Designing a minibinder against a DUF2914 domain-containing protein

The starting design was a 71-residue minibinder, with two strands and two helices, set against a DUF2914 domain-containing protein.

Starting design: MTLKEFDELFEEIEEELEELKEEEGEDADYDIQKGMVLGKDGKVELAEIMIEFNNERFAEKFLKRLEKILQ

Target, possibly one domain of the full protein: MKKMWIIFIIFLISCESKEKVTGLVDYATEPVIEDILLAKRIYDGMPQGIADYFYRGDTVNLWILWEESRDTHEITSLWFNPSGNLEDSLTLRIVAGKHLITIFSKPMAMYSDTGEWEIAVFSDGDFKASVIFYLDE

Folding the sequences together gives this model.
């Protein structure tokens, strides 16, 4: 599929620009994944139908729970199709806070390549994790 | 905005994209993704929708429909 034009819609609900660090901790504390999984649905912020096997027409939801971190970090998901090609990417910003959840969702088209997909997760350009799912007809 | 409100908006966007795709013909296609950041109370703090189109006409027509959806 050739992609030529992008429409980007961003909703900012709340922003407190201040970092409230008491200065007790030493150096850079990088974001740490507390939990990462794939699910068929997200209900009230929580995963339902945890799976690594999906069908065309399903939405694949990557649900990530982050440990507390300081500062703002950019979290990027890269979605590789069964041929190993980068299909999609999306970046979300997490602001300093406790137990933040990021959710990356892709509705799988009826023409999406069947086989093994990989989603690689990066924070500020550093690899954090990858997950694999299988897409069936 | 609540998670429910965002999900409803996403569904509405998907419905309009499919309707317009059918109107535009066989070669019109799109790819959609969404991302969310939730706070401690389970409310959406940041949400993003990204839509990629394979041709300019399709994108431009959807942009007009999007204006209605957001208003």
């Amino acid at each position: 599929m050739k992609k030529m034009w992008i429409i980007f819609i961003i909703f900012l609900i709340s922003c407190e620009s201040k970092e409230k660090v008491t200065g007790l901790v030493d150096y850079a504390t990088e974001p740490v994944i507390e939990d990462i999984l794939l699910a068929k649905r997200i209900y009230d912020g929580m995963p339902q139908g945890i799976a690594d096997y999906f069908y065309r027409g399903d939405t694949v939801n990557l649900w990530i729970l982050w440990e507390e971190s300081r500062d703002t970090h950019e979290i990027t998901s890269l979605w590789f199709n069964p041929s190993g090609n980068l299909e999609d990417s999306l970046t979300l910003r997490i602001v300093a806070g406790k137990h933040l959840i990021t959710i990356f969702s892709k509705p799988m088209a009826m023409y999406s390549d069947t086989g093994e997909w990989e989603i690689a997760v990066f924070s500020d350009g550093d690899f954090k994790a990858s997950v694999i799912f299988y897409l069936d007809e | 905005m609540t998670l429910k409100e965002f999900d409803e908006l996403f569904e509405e966007i998907e419905e309009e994209l499919e309707e317009l795709k059918e109107e535009e013909g066989e070669d019109a296609d799109y790819d959609i993704q969404k991302g969310m950041v939730l706070g401690k109370d389970g409310k959406v703090e940041l949400a993003e929708i990204m839509i990629e189109f394979n041709n300019e006409r399709f994108a431009e027509k959807f942009l007009k429909r999007l204006e209605k959806i957001l208003q």

Both binder strands paired with target strands through backbone hydrogen bonds. In the first, Lys34, Met36 and Leu38 bonded to target Ser105, Ile103 and Ile101. The second, from Glu45 to Phe53, ran along the hydrophobic stretch from target Trp5 to Ile13, which side chains from the binder's helices also covered.

All structures and binding effects were computed, not measured, with a model scoring each interface. Each variant was compared with the baseline, the best design up to that point. Residues below belong to the binder unless identified as the target's.

1. The edit p.Gln33Tyr gave a poorer predicted binder. In the first strand, Gln33 had rested against target Asp88 and hydrogen-bonded to the backbone of target Ser89. Tyrosine kept these interactions and added packing against target Ser89, Leu90 and Lys106, while Phe62 lost touch with target Ile7. The ring may have shifted the fit elsewhere, so extra local contact was no guarantee of a gain.

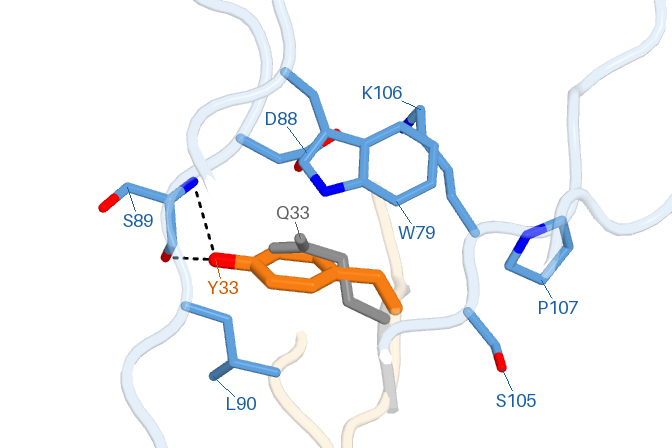
The edit p.Gln33Tyr near target Asp88, Ser89, Leu90 and Lys106, with the old side chain gray, the new one orange and target residues blue. Only one of the repeated predictions is pictured each time, with dashes for its possible hydrogen bonds; the text follows the consensus of the predictions, so the two can differ.

2. With p.Gly35Phe/p.Asn54Val, predicted affinity fell sharply. Gly35, in the first strand, had only grazed target Leu90, Leu92 and Ile103, and loop residue Asn54 had skimmed target Lys2 to Met4. The variant could not be placed reliably on the target. There may have been no room for a ring at position 35, though neither edit was tested alone.

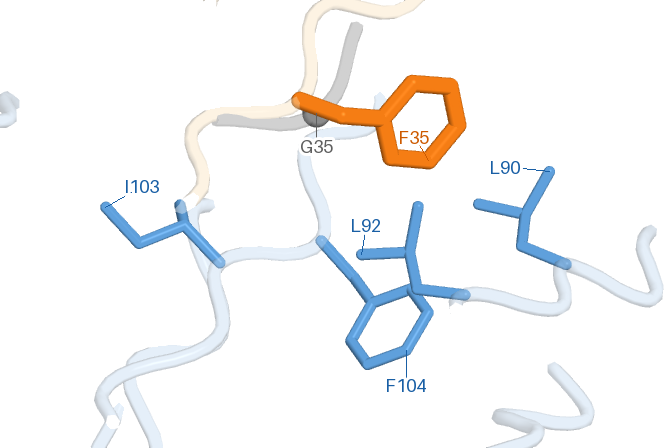
The edit p.Gly35Phe beside target Leu90, Leu92 and Ile103.

3. Predicted affinity was essentially unchanged by p.Lys34Ser. Serine gave up lysine's packing against target Ser105 but kept the backbone hydrogen bond. Elsewhere, Lys40 gained contact with target Gly97 and Lys98, and Glu48 left target Phe8. Strand pairing seemed to matter more here than the long side chain.

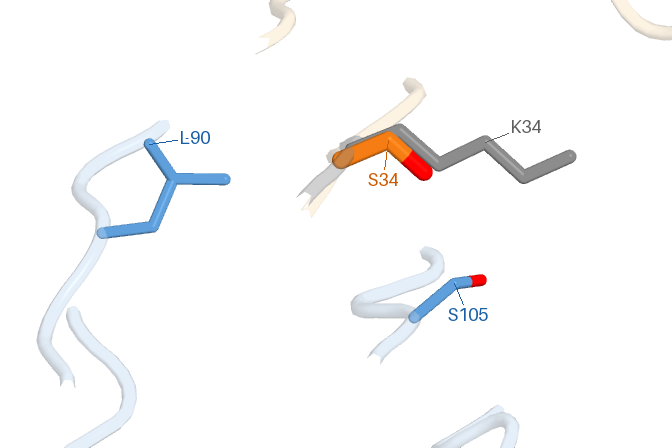
The edit p.Lys34Ser with target Leu90 and Ser105.

4. The variant p.Leu38Phe/p.Phe53Leu was far inferior by the score. Phe38 retained leucine's contacts with target Gly45 and Ile103 and added packing against target Ile101. In the second strand, Leu53 still touched target Ile7 but lost the packing against target Trp5 and the backbone bond to target Met4. Gln33, Glu48 and Glu52 also shed contacts. Removing an aromatic partner for the tryptophan was a plausible cost, but the larger residue at 38 could have contributed.

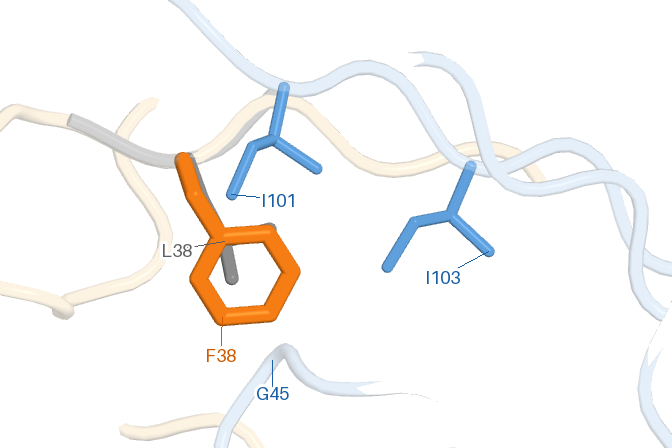
The edit p.Leu38Phe among target Gly45, Ile101 and Ile103.

5. The design carrying p.Met50Glu/p.Leu63Ile was predicted to bind more weakly. From the second strand, Met50 had spanned target Ile6, Phe8 and Leu90, whereas glutamate no longer reached that leucine. In the second helix, Ile63 preserved the contact with target Ile7, though Phe62 lost it and Ile49 left target Ile9. A charge on a hydrophobic patch was the likelier problem, but the edits were not separated.

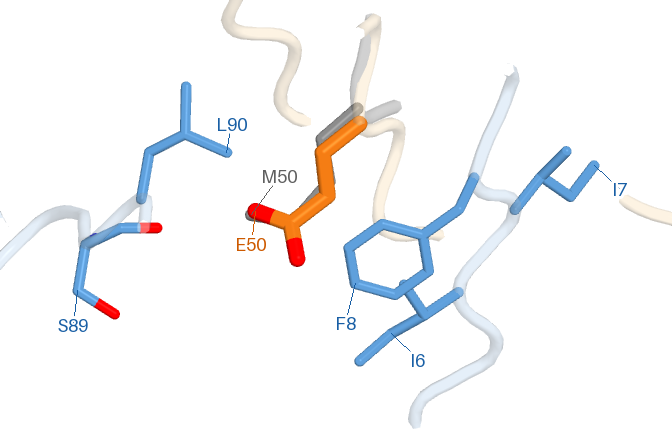
The edit p.Met50Glu near target Ile6, Phe8 and Leu90.

6. The edit p.Leu38Arg made a much poorer predicted binder. Leucine had nestled against target Gly45 and Ile103 while its backbone paired with target Ile101. With arginine, no dependable arrangement of the complex emerged, suggesting that this largely nonpolar site accommodated a long, charged side chain badly.

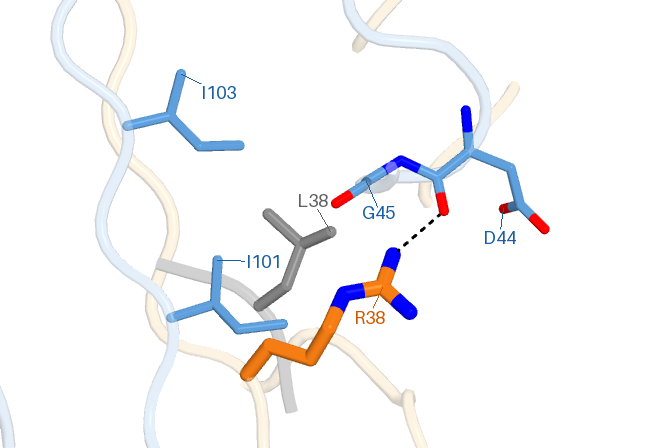
The edit p.Leu38Arg with target Asp44, Gly45, Ile101 and Ile103.

7. Predicted affinity fell steeply with p.Leu3Arg. In the first helix, Leu3 had leaned on target Asp44, but arginine only brushed target Ile42, Asp44 and Gly45. No salt bridge formed despite the nearby acid, so the edit apparently gave up close packing for little in return.

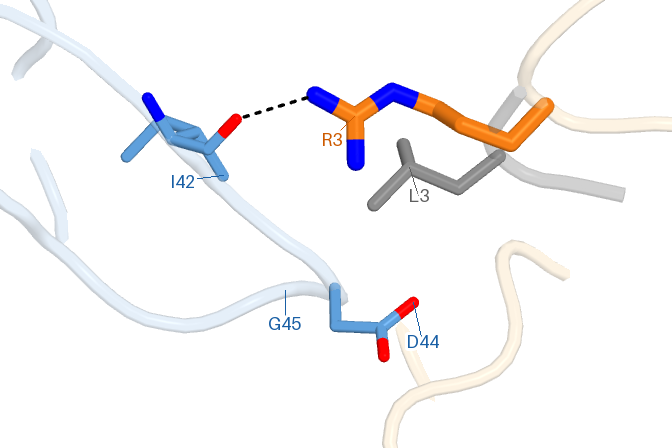
The edit p.Leu3Arg near target Ile42, Asp44 and Gly45.

8. The variant p.Leu9Ile was about level with the baseline by the score. Either side chain reached from the first helix to target Phe11, consistent with a contact that needed hydrophobic bulk but tolerated different branching.

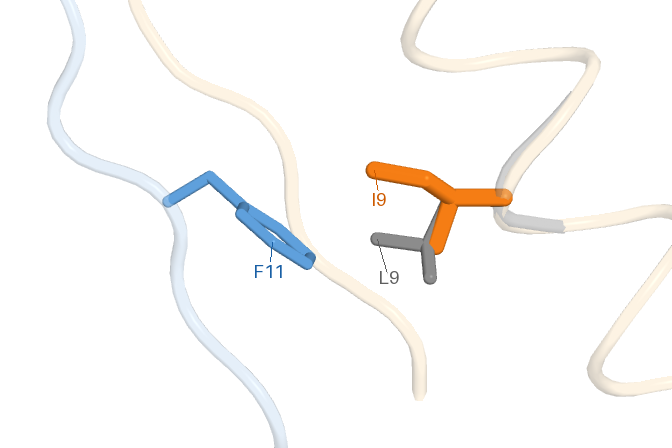
The edit p.Leu9Ile beside target Phe11.

9. With p.Asp31Glu/p.Ile32Gln, the design was expected to be a much weaker binder. Early in the first strand, Asp31 had formed salt bridges with target Lys3 and Lys106. Glutamate lost them and lay near target Glu87 as well as Asp88, both of like charge. Gln32 still met target Pro107, but Phe10 no longer did, and Gln33 and Met50 also lost contacts. The longer acid may have misplaced its charge, although the polar residue at 32 could have shared the blame.

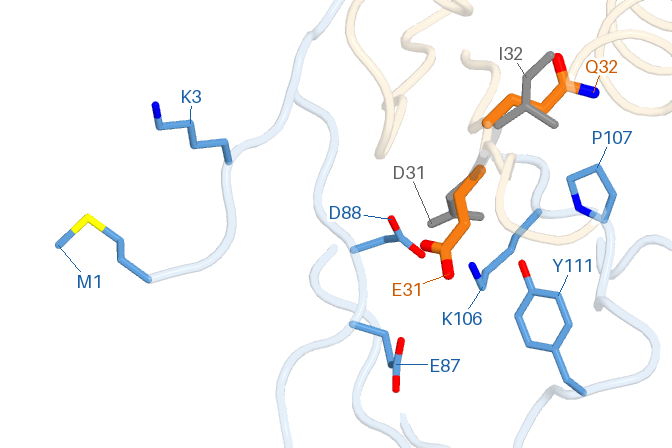
The edits p.Asp31Glu/p.Ile32Gln with target Lys3, Glu87, Asp88, Lys106 and Pro107.

10. The pair p.Leu3Pro/p.Glu16Asp gave a better predicted binder and became the baseline. Pro3 kept leucine's contact with target Asp44 and added target Gly45, while Glu48 left target Phe8. Position 16, further along the first helix, had no lasting target contact before or after. Proline often suits a helix's first turn and may have seated this end more snugly, but its effect was not isolated.

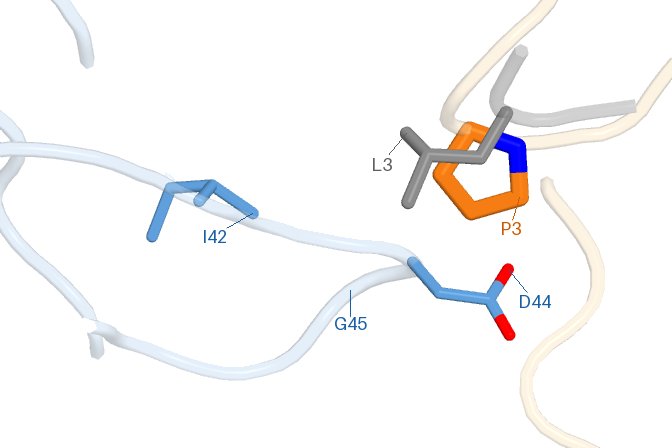
The edit p.Leu3Pro near target Ile42, Asp44 and Gly45.

11. The variant p.Ile32Met was inferior by the score. Both residues lay against target Pro107, so the contacts did not explain the difference. Isoleucine's branched shape generally favors strands and may have steadied this one.

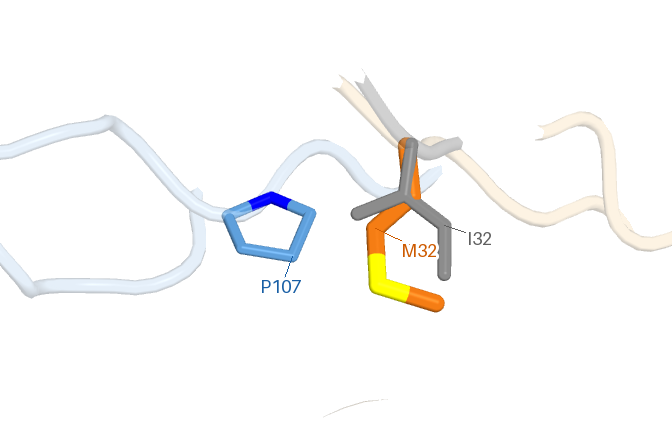
The edit p.Ile32Met beside target Pro107.

12. After p.Met1Val, predicted affinity fell. In the baseline, the terminal methionine touched target Phe11 and Ile13, whereas valine reached only the latter. Glu48 regained target Phe8, but that apparently did not offset the shorter reach.

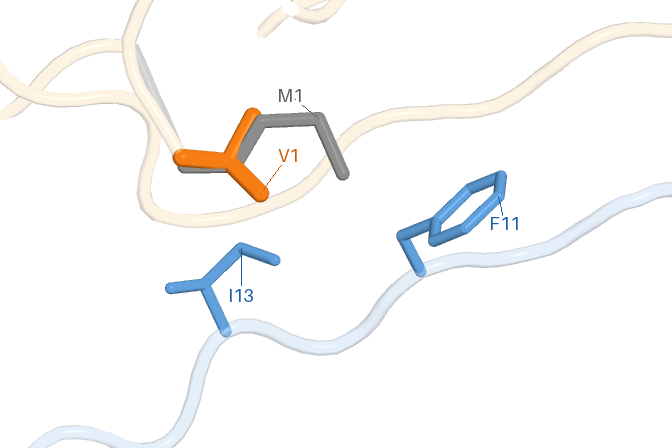
The edit p.Met1Val with target Phe11 and Ile13.

13. A weaker binder was expected from p.Gln33Leu/p.Val37Met. Leu33 touched target Trp79, Ser89, Leu90 and Lys106, but gave up glutamine's contact with target Asp88 and its hydrogen bond to target Ser89. Along the same strand, Met37 exchanged target Leu92 and His99 for Ile94 and Val95. Leu38 lost a backbone bond to target Leu100, and Glu48 replaced Met50 against target Leu90. Either edit could have disturbed the strand's fit.

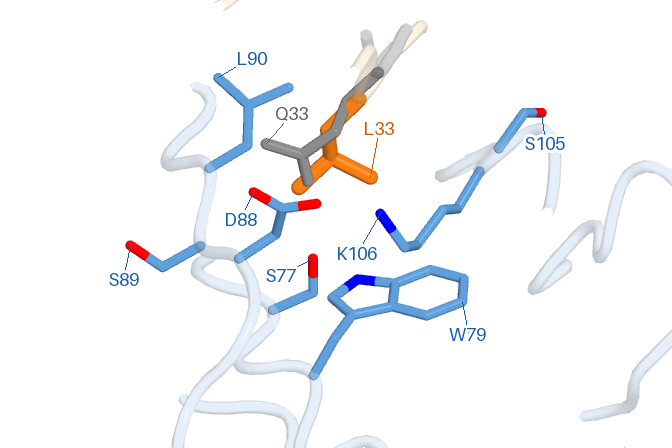
The edit p.Gln33Leu among target Trp79, Asp88, Ser89, Leu90 and Lys106.

14. The variant p.Pro3Arg/p.Glu52Ala was predicted to bind far more weakly. Pro3 had met target Asp44 and Gly45, while Glu52, in the second strand, had lain against target Met4 and Ile6. The new complex was too uncertain to interpret. Alanine removed a like charge near target Asp88, but any benefit was hidden. Arginine at 3, unfavorable alone in variant 7, may have been enough to cause the decline.

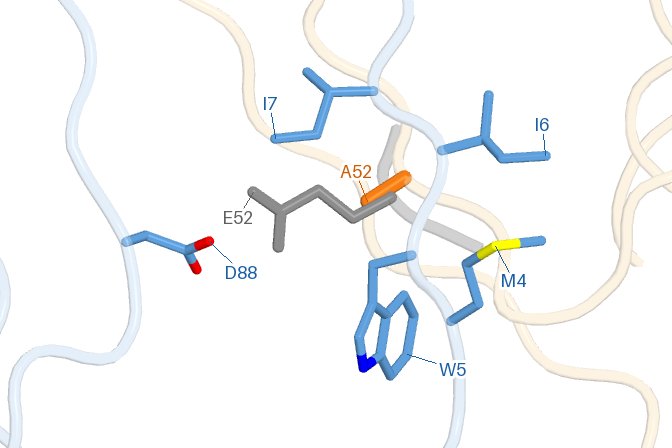
The edit p.Glu52Ala near target Met4, Ile6 and Asp88.

15. Combining p.Gln33His/p.Gly35Trp produced a far poorer predicted binder. The edits replaced the glutamine bonded to target Ser89 and the glycine close to target Leu90, Leu92 and Ile103, and no trustworthy placement resulted. As in variant 2, crowding at position 35 was a reasonable inference, though again a second edit was present.

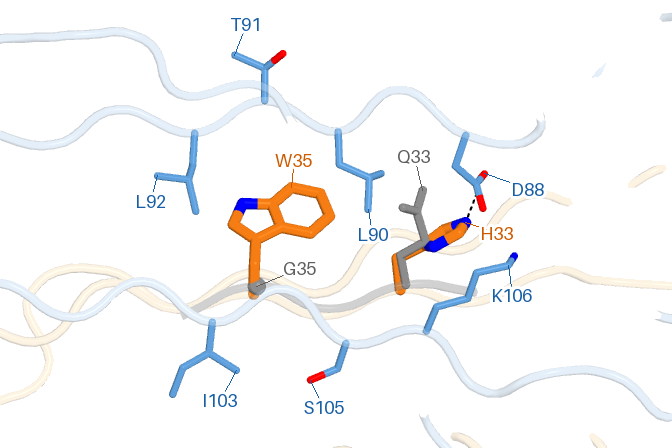
The edits p.Gln33His/p.Gly35Trp with target Asp88, Leu90, Leu92 and Ile103.

16. With p.Gly39Thr, predicted affinity rose, and the edit was carried forward. At the end of the first strand, glycine had lightly touched target Lys98 and His99, and threonine extended this faint contact to target Leu100 and Ile101. Meanwhile, Leu38 left target Ile103 and Lys40 lost a salt bridge to target Glu68. The contacts offered no clear explanation, but threonine favors strands and may have stiffened this one.

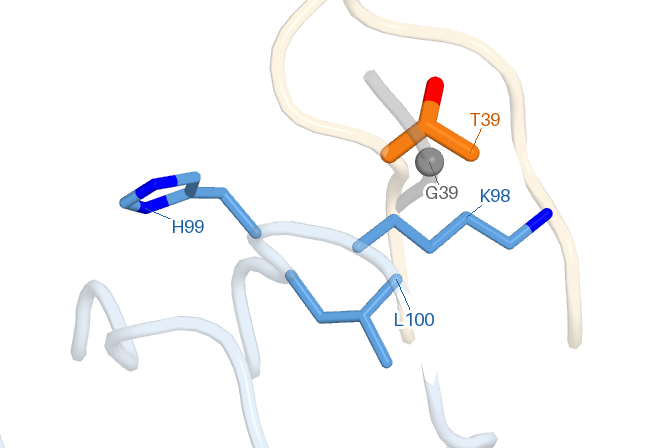
The edit p.Gly39Thr beside target Lys98, His99 and Leu100.

17. The edit p.Leu38Glu left the design far inferior by the score. Glutamate kept the backbone bond and packing with target Ile101 but lost target Gly45. Repulsion from nearby target Asp44 was possible, yet arginine had also fared badly here, which pointed to a cost for either charge.

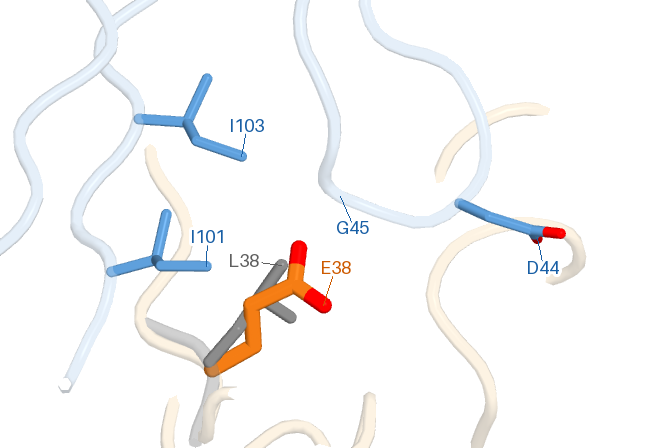
The edit p.Leu38Glu with target Asp44, Gly45, Ile101 and Ile103.

The best design overall was variant 16, carrying p.Leu3Pro/p.Glu16Asp/p.Gly39Thr. It was predicted to bind far more tightly than the starting design, with a confidently modelled interface.

Final design: MTPKEFDELFEEIEEDLEELKEEEGEDADYDIQKGMVLTKDGKVELAEIMIEFNNERFAEKFLKRLEKILQ

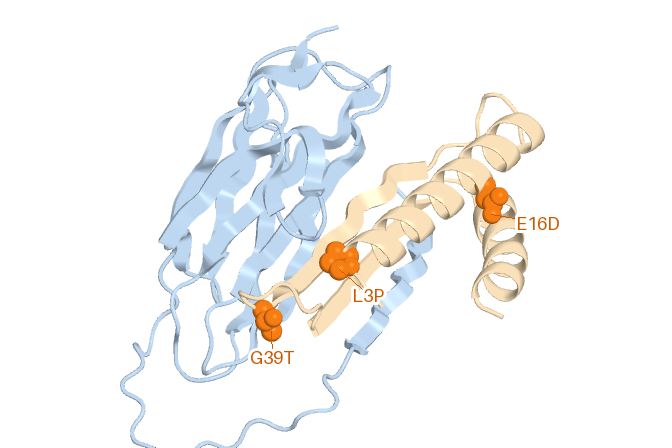
The whole final complex, with the target pale blue, the binder pale orange and side chains that differ from the start as orange spheres.

Against this target, the predictions favored a binder that paired backbones along two strands: positions 34, 36 and 38 with target Ser105, Ile103 and Ile101, and the odd positions from 45 to 53 with target Ile13 back to Trp5. Hydrophobic side chains completed that interface, with long-reaching Met1 and either leucine or isoleucine at 9 on target Phe11, Ile32 on target Pro107, and Leu38 by target Gly45. Paired edits suggested, less firmly, keeping methionine at 50, an aromatic ring at 53 and a short acid at 31 for target Lys106. Glutamine was preferred at 33, beside target Asp88 and Ser89, while position 34 accepted serine.

The predicted gains came with threonine at 39 and proline at 3, the latter tested only alongside Asp16. The predictions argued against a charge at 38, arginine at 3 and tyrosine at 33, and probably against an acid at 50 or a bulky ring in place of Gly35.